Researcher: The target is a bacterial PPM-type phosphatase domain-containing protein, possibly just one domain of it: MIVARGLQMVDNEIAQNCVSEIAKHSPFGKEGISFEIQDDFQFVLLSVVTDGVSDVSPLDRKRIAALVDGIVPKRSGEYSWMVNFTLNGKIFDSYFGGDLLSPDSGL

The starting design is an antibody Fv: VH: QVQLVQSGAEVKKPGASVKVSCKASGYIFTDHLIHWVRQAPGQGLEWMGWIDPGDGDTNYAQKVQGRVTMTADTSTSTAYMDLRSLRSDDTAVYYCARRRSLIGLTVWGQGTTVTVSS VL: DIVMTQTPLSLSVTPGQPASISCKSSQSDLESDGFTYYYWYLQKPGQPPQLLIYEISNRYSGVPDRFSGSGSGTDFTLKISRVEAEDVGIYYCMQTFEGSYTFGQGTKVEIK

Predicted structure:
């Protein structure tokens, strides 16, 4: 059993910071970004709505993931975040990370 | 109905300050950035900056950096732009505008004329 | 500092004829790092600006299909296939880069 040395929590303030930084640097507005804190404050799921815009590039989606990766606390050997991109209610791309980099993130 | 309503016209002397208000209605005020854009007589549009009403953070255009302060009052859903040390070339119509994600500045206030003269 | 240069600055068009407005960004490294998006706005006489085109070629809701945007790299174009009297005003291109905005100088379109 691994005993956590000081909890690195993913709380509402951290999740709100992710939303704000995305909205400040990118054209994705806060009204299209939602989040859910999971696993007893250990994981954040962000959902980014792209409805009505066909020009969101894979590079821009990676830039969003990089913003989130720079904010969410990393836990040794654990993923701590995921970003889903949705179109018409369906996920079409996902990035995740933490102490382990996602194979798709390019980070 | 999303709406931005601005304060009335102002006449100022050089060296004074002006504070323009922008009252928002019809949406969740803290969910959207508010941008400020000005237009001198016979001139083009000039972006001045934005404020995030959710946390009070701002981003200012370099030309007005140091002279402008943008604030928001969430209890009244009102954004403010305060421009200090006014010069004659600050004479303009000042607009507030709300950003809609990925689409751009889709809702604009009616404009506030600020005249700076000796 | 990014500069958006529009050409022409003034355009006089016979009703029913096409119009074309060009916009060029001074940003030489647009393909490198950062969120970069391009827009067109119209300011009709006595009115606030209104959005026409977002991200190069997408028409905003209610914008007639006689308006079209195109471009790549640093060069962008707004075309009006058949100019109507209601199209008079000043047209602005605009670039966003990492949350900062830059407008072009504007192109005044008027009817002959």
């Amino acid at each position: 059993m691994i005993v956590a040395r000081g909890l690195q929590m993913v709380d509402n303030e951290i999740a709100q910071n992710c939303v704000s930084e995305i909205a400040k640097h990118s054209p994705f507005g806060k009204e299209g970004i939602s989040f859910e804190i999971q696993d007893d404050f250990q994981f954040v799921l962000l959902s980014v709505v792209t409805d009505g815009v066909s020009d969101v590039s894979p590079l821009d989606r990676k830039r969003i993931a990089a913003l989130v990766d720079g904010i969410v606390p990393k836990r040794s050997g654990e993923y701590s975040w995921m970003v889903n991109f949705t179109l018409n209610g369906k996920i079409f791309d996902s990035y995740f990370g933490g102490d382990l980099l996602s194979p798709d993130s390019g980070l | 109905q999303v709406q931005l309503v601005q304060s009335g016209a102002e006449v100022k002397k050089p060296g004074a300050s002006v504070k323009v208000s922008c009252k928002a209605s019809g949406y969740i005020f803290t969910d959207h950035l508010i941008h400020w854009v000005r237009q001198a007589p016979g001139q083009g549009l000039e972006w001045m900056g934005w404020i995030d009403p959710g946390d009070g953070d701002t981003n200012y255009a370099q030309k007005v950096q140091g002279r402008v302060t943008m604030t928001a009052d969430t209890s009244t859903s009102t954004a403010y732009m305060d421009l200090r040390s006014l010069r004659s070339d600050d004479t303009a119509v000042y607009y507030c505008a709300r950003r809609r994600s990925l689409i751009g500045l889709t809702v604009w206030g009616q404009g506030t004329t600020v005249t700076v003269s000796s | 500092d990014i500069v958006m240069t529009q050409t022409p600055l003034s355009l006089s068009v016979t009703p029913g004829q096409p119009a074309s407005i060009s916009c060029k960004s001074s940003q030489s490294d647009l393909e490198s790092d950062g969120f970069t998006y391009y827009y067109w706005y119209l300011q009709k006489p006595g009115q606030p600006p209104q959005l026409l085109i977002y991200e190069i070629s997408n028409r905003y809701s209610g914008v007639p299909d006689r308006f079209s945007g195109s471009g790549s790299g640093t060069d962008f174009t707004l075309k009006i296939s058949r100019v109507e009297a209601e199209d008079v005003g000043i047209y602005y291109c605009m670039q966003t880069f990492e949350g900062s905005y830059t407008f072009g100088q504007g192109t005044k379109v008027e009817i002959k």

How does it sit on the target?

Modeller: All structures and binding effects here are computed, with no experimental measurement behind them. Numbering runs sequentially along each chain.

The heavy chain meets a lysine-bearing patch: heavy-chain D55 and D57 form salt bridges with target K24, and heavy-chain D52 pairs with target K30. Its CDR-H3 loop hydrogen-bonds to the target backbone between A23 and E31, setting heavy-chain L102 against a hydrophobic patch. Alongside, light-chain F35 and Y37 cover target P27 and the helical surface around target D60.

Researcher: What happens with light-chain F35->Y?

Modeller: The phenylalanine rests against target H25, S26, P27, D60, R63, I64 and L67. Predicted binding is greatly reduced. The mutant cannot be placed reliably, so its contacts are unknown. The added hydroxyl may be hard to accommodate in a snug, partly hydrophobic site.

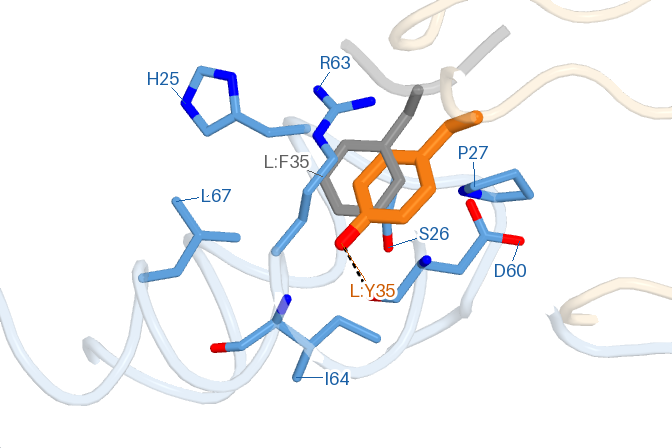
Light-chain F35->Y is shown with the old side chain in gray, the new one in orange, and target residues including P27, R63 and I64 in blue. Only one of the repeated predictions is pictured each time, with dashes for its possible hydrogen bonds; the discussion ignores those that don't recur across predictions.

Researcher: And heavy-chain L102->V?

Modeller: The leucine touches target P27, F28 and V53, and shares a backbone hydrogen bond with P27. Predicted binding is essentially unchanged. Valine keeps all these contacts, suggesting that a smaller aliphatic group is enough. The parent sequence, meaning the best design so far, retains leucine.

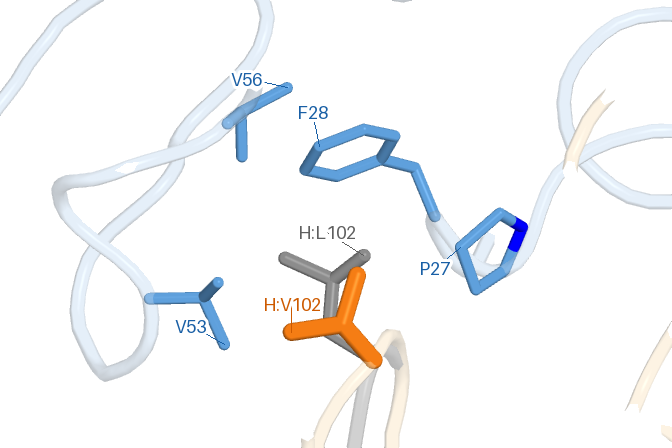
Heavy-chain L102->V is shown with target P27, F28, V53 and V56.

Researcher: What about light-chain G34->R?

Modeller: The glycine backbone hydrogen-bonds to target R63. This edit is expected to reduce affinity sharply. No dependable bound arrangement emerges, so any explanation is tentative: arginine may repel target R63, or the loop may need a backbone shape that glycine adopts more easily.

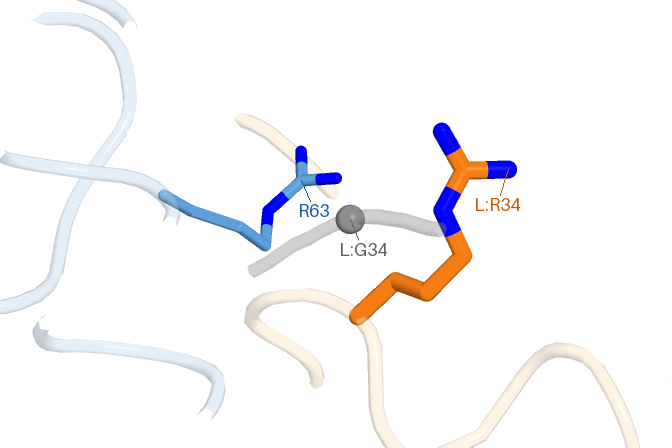
Light-chain G34->R appears beside target R63.

Researcher: How does heavy-chain R99->E fare?

Modeller: The arginine hydrogen-bonds to the backbone of target A23 and S26. Replacing it is expected to hurt badly. The mutant's position on the target is uncertain, but the likely problem is that arginine can donate hydrogen bonds to backbone carbonyls, whereas charged glutamate cannot.

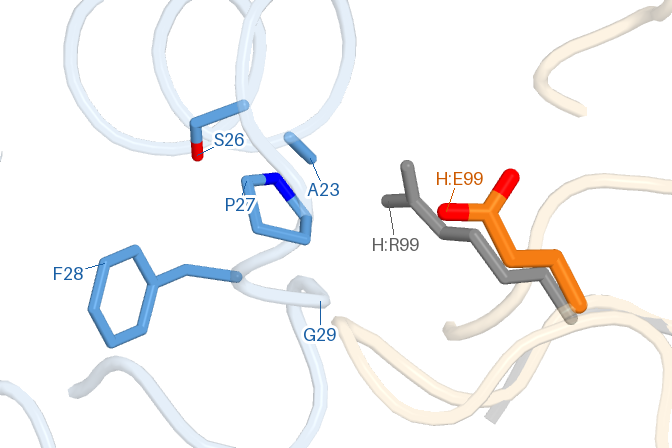
Heavy-chain R99->E is laid onto the parent's pose, near target A23, S26, P27, F28 and G29.

Researcher: What does heavy-chain L33->F do?

Modeller: This CDR-H1 leucine only grazes target A23. Predicted binding is improved, and the edit enters the parent sequence. Phenylalanine lies against target A23, K24 and K30, while light-chain Y54 gains contact with target V53. The larger ring probably fills space that leucine leaves open, including along the hydrocarbon stems of the lysines. That seems to outweigh losing the salt bridge between heavy-chain D55 and target K24.

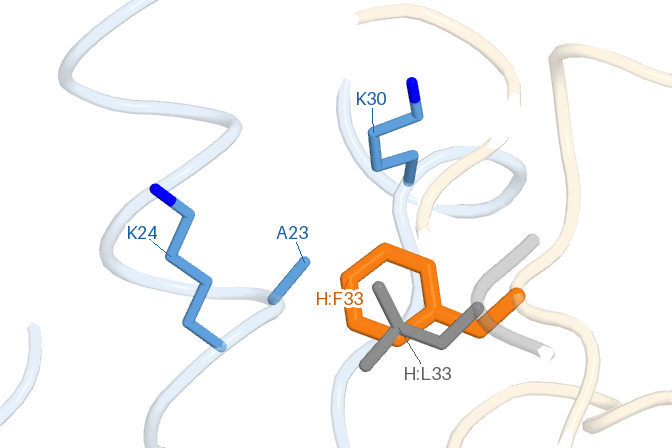
Heavy-chain L33->F is shown with target A23, K24 and K30.

Researcher: And its neighbour, heavy-chain H32->Y?

Modeller: The histidine sits against target E31. Expected affinity stays about the same, so the edit is not kept. Tyrosine makes the same contact, and either ring appears adequate.

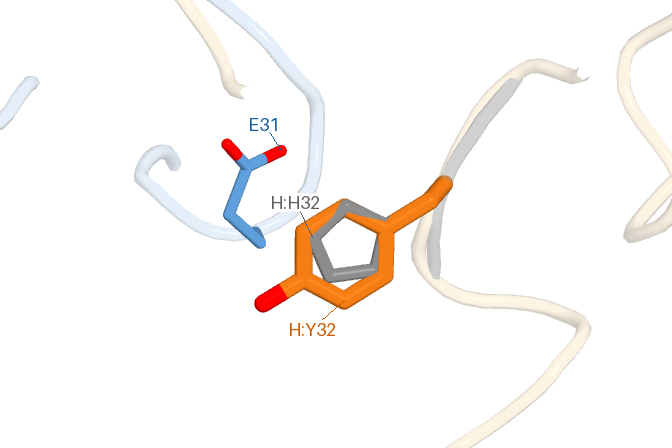
Heavy-chain H32->Y appears beside target E31.

Researcher: What about heavy-chain R100->E?

Modeller: This CDR-H3 arginine has only marginal contact with target E31. The edit is expected to enhance affinity greatly, and it joins heavy-chain F33 in the parent sequence.

Glutamate also makes little contact with target E31, so its own interactions do not explain the gain. Nearby, heavy-chain S101 now packs against target G29 and E31, and heavy-chain L102 reaches target T50, although light-chain F35 loses target P27. One possibility is that reversing a charge in a run of three arginines eases repulsion within the loop and lets it settle more closely.

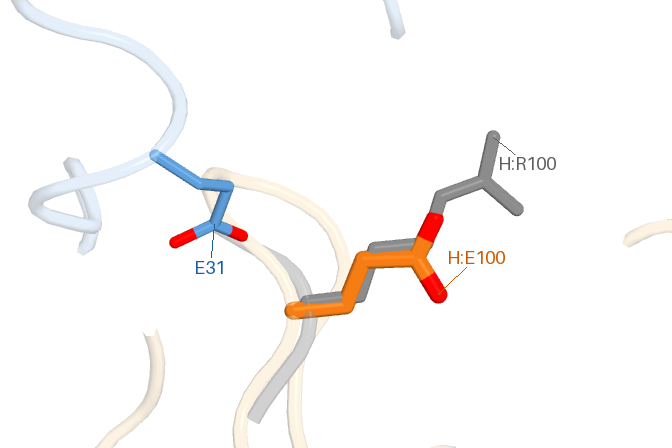
Heavy-chain R100->E is shown with target E31.

Researcher: How does heavy-chain H32->Y behave in this new parent sequence?

Modeller: The histidine still leans on target E31. Again, predicted binding is effectively unchanged, and histidine stays. Tyrosine preserves the contact, and its extra size apparently adds nothing in either background.

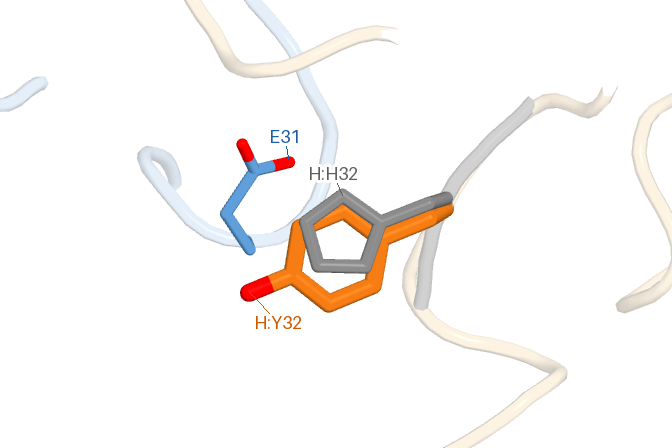
Heavy-chain H32->Y is drawn next to target E31.

Researcher: What happens with heavy-chain L102->S?

Modeller: The leucine now contacts target P27, F28, T50 and V53. Predicted binding is reduced. Serine keeps the backbone bond to target P27 and adds a hydrogen bond to the backbone of target D51, but packs against only F28 and V53. Some packing elsewhere also goes, including light-chain Y54 against target V53. The new polar bond probably cannot repay the lost hydrophobic contact.

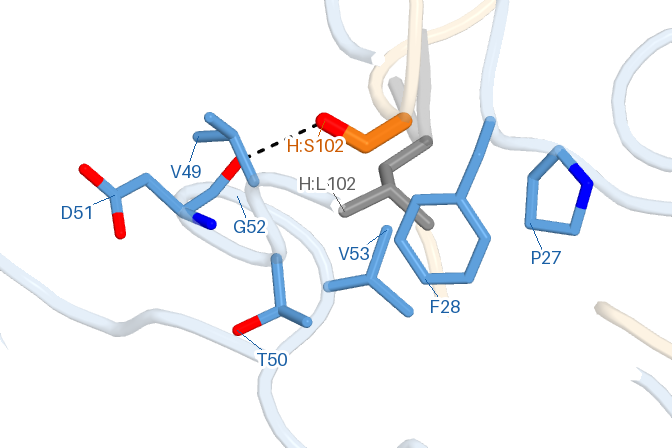
Heavy-chain L102->S is shown among target residues including P27, F28, T50, D51 and V53.

Researcher: And heavy-chain D31->G?

Modeller: The aspartate just brushes target K30 and E31. The edit is expected neither to help nor to hurt appreciably, and is left out. Glycine is equally peripheral, which suggests that this side chain contributes little.

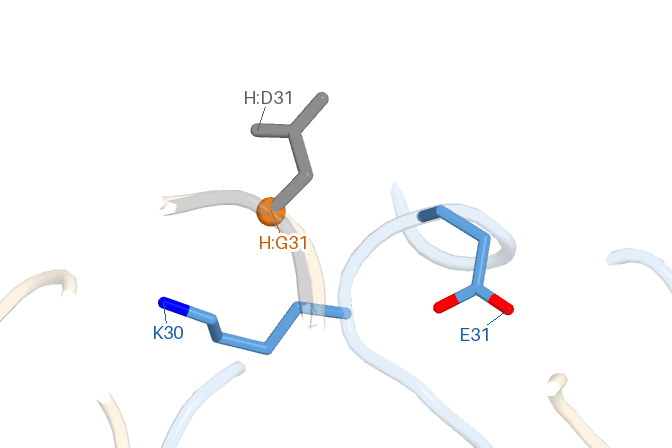
Heavy-chain D31->G appears with target K30 and E31.

Researcher: What does heavy-chain D52->Q do?

Modeller: This CDR-H2 aspartate packs against target K30 and forms a salt bridge with it. The edit is expected to reduce affinity. Glutamine still touches the lysine but, being neutral, loses the salt bridge. The negative charge therefore seems to matter here.

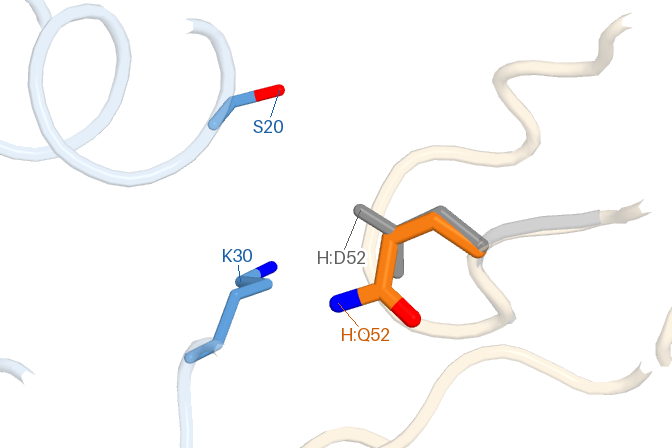
Heavy-chain D52->Q is shown with target S20 and K30.

Researcher: How about heavy-chain L102->Y?

Modeller: The leucine occupies the patch formed by target P27, F28, T50 and V53. With tyrosine, predicted binding is sharply reduced. The backbone bond to target P27 survives, and the ring reaches target V56 while losing T50. Heavy-chain S101 also loses packing against target E31, as do light-chain Y37 against target D60 and light-chain E55 against target V53. Since valine is tolerated and serine is disfavored, the site probably needs a compact hydrophobic group, with tyrosine bulky enough to unsettle its neighbours.

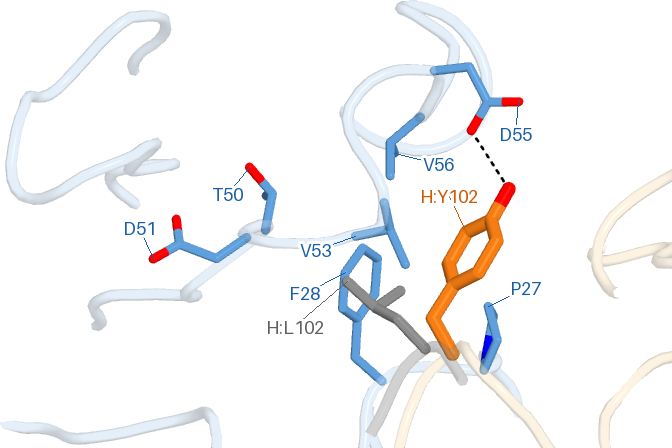
Heavy-chain L102->Y is drawn among target residues including P27, F28, T50, V53 and V56.

Researcher: What about heavy-chain T30->D?

Modeller: The threonine hydrogen-bonds to target K30 through its backbone. Predicted binding holds roughly steady, and the parent sequence keeps threonine. Aspartate retains that bond without forming a salt bridge, so the side chain probably matters little to this contact.

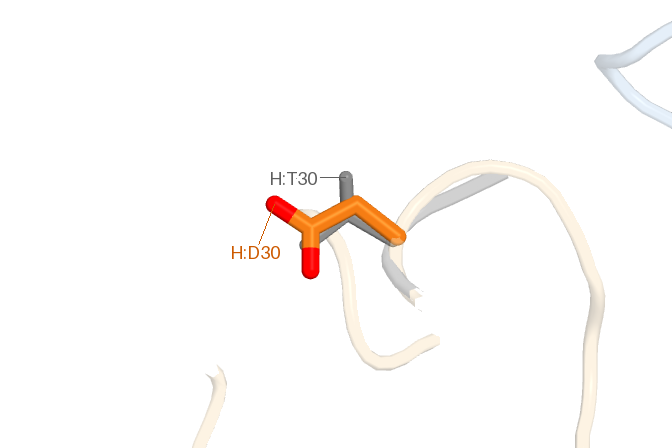
Heavy-chain T30->D is shown with no target residue close enough to be drawn.

Researcher: And heavy-chain G54->Q?

Modeller: This CDR-H2 glycine scarcely reaches target K30. Expected affinity is about the same, so glycine remains. Glutamine does add a hydrogen bond to the lysine, but the cost of ordering a flexible side chain and displacing water may cancel the benefit.

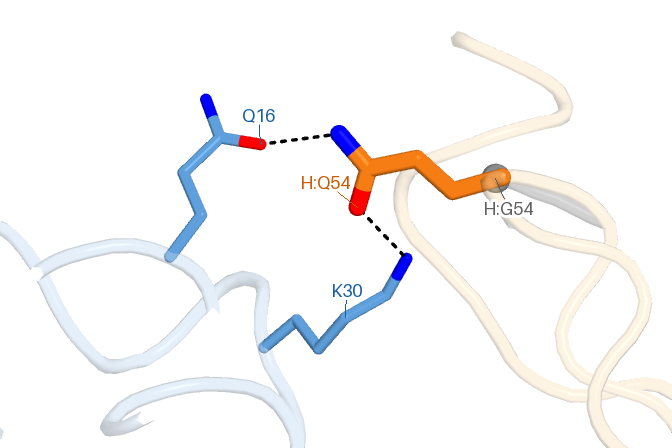
Heavy-chain G54->Q appears with target Q16 and K30.

Researcher: How does light-chain Y37->L fare?

Modeller: This CDR-L1 tyrosine lies against target P27 and D60 and hydrogen-bonds to D60. The edit is expected to hurt. Leucine touches target P27 and V53 but loses both interactions with D60. Nearby contacts shift too: CDR-H3 gains contacts with target F28, while light-chain G34 loses its bond to target R63 and light-chain F35 loses target L67. The tyrosine's ring and hydroxyl probably help hold this loop against the target helix.

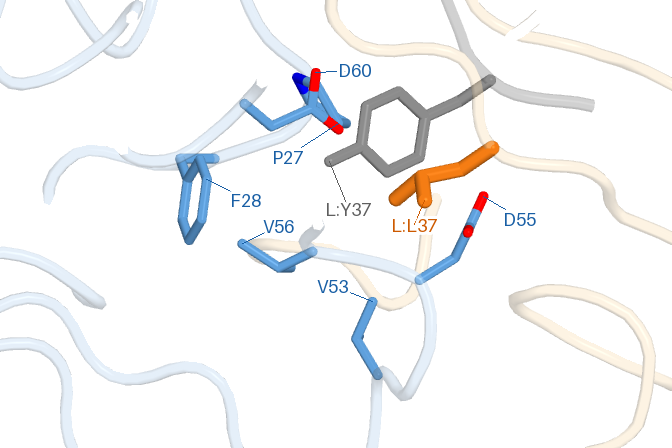
Light-chain Y37->L is shown with target residues including P27, V53 and D60.

Researcher: What happens with light-chain E98->R?

Modeller: In the parent sequence, this CDR-L3 glutamate hydrogen-bonds to target H25. Predicted binding is largely unchanged, and the edit is not carried forward. Arginine instead makes a backbone-to-backbone bond with target S26. Heavy-chain R99 gains a bond to the backbone of target F28, while light-chain G34 loses its bond to target R63. The gains and losses appear to balance.

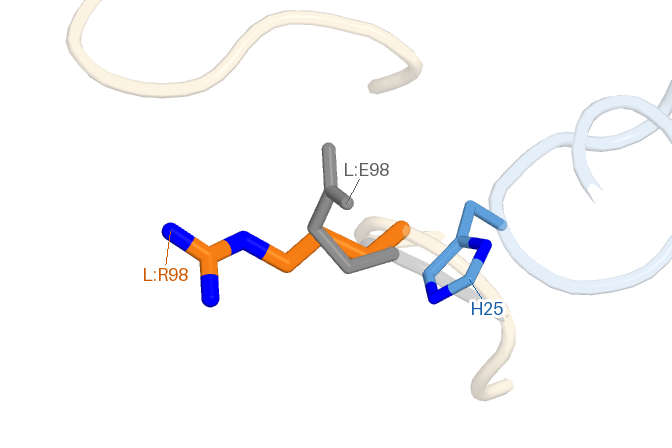
Light-chain E98->R appears beside target H25.

Researcher: Which design comes out best overall?

Modeller: The one carrying heavy-chain L33->F and R100->E, whose predicted binding is greatly improved over the start and whose interface is modelled with confidence. Its sequence is: VH: QVQLVQSGAEVKKPGASVKVSCKASGYIFTDHFIHWVRQAPGQGLEWMGWIDPGDGDTNYAQKVQGRVTMTADTSTSTAYMDLRSLRSDDTAVYYCARRESLIGLTVWGQGTTVTVSS VL: DIVMTQTPLSLSVTPGQPASISCKSSQSDLESDGFTYYYWYLQKPGQPPQLLIYEISNRYSGVPDRFSGSGSGTDFTLKISRVEAEDVGIYYCMQTFEGSYTFGQGTKVEIK

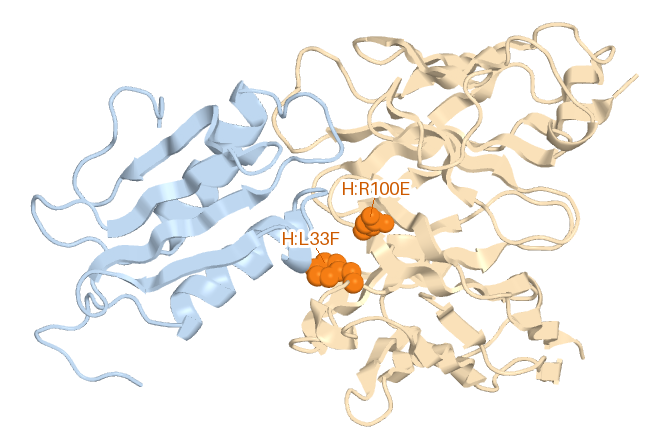
The whole final complex shows the target in pale blue and the binder in pale orange, with side chains that differ from the start as orange spheres.

Researcher: What does this target want from a binder?

Modeller: The predictions favor a close fit around target A23 to E31 and the neighbouring helical surface. On the heavy chain, that means phenylalanine at 33 against target A23, K24 and K30, an acid at 52 for target K30, and arginine at 99 to bond with the target backbone. They also favor a compact aliphatic side chain, leucine or valine, at 102, and glutamate over arginine at 100, probably for an indirect effect on the loop. On the light chain, they favor keeping G34, F35 and Y37 against the surface bearing target D60 and R63.

Heavy-chain 30, 31, 32 and 54 and light-chain 98 tolerate the substitutions tried without predicted gain, so an extra hydrogen bond alone need not help. The predictions argue against a hydroxyl on light-chain F35, arginine at light-chain 34, leucine at light-chain 37, a neutral amide at heavy-chain 52, an acid at heavy-chain 99, and either a small polar group or a bulky ring at heavy-chain 102.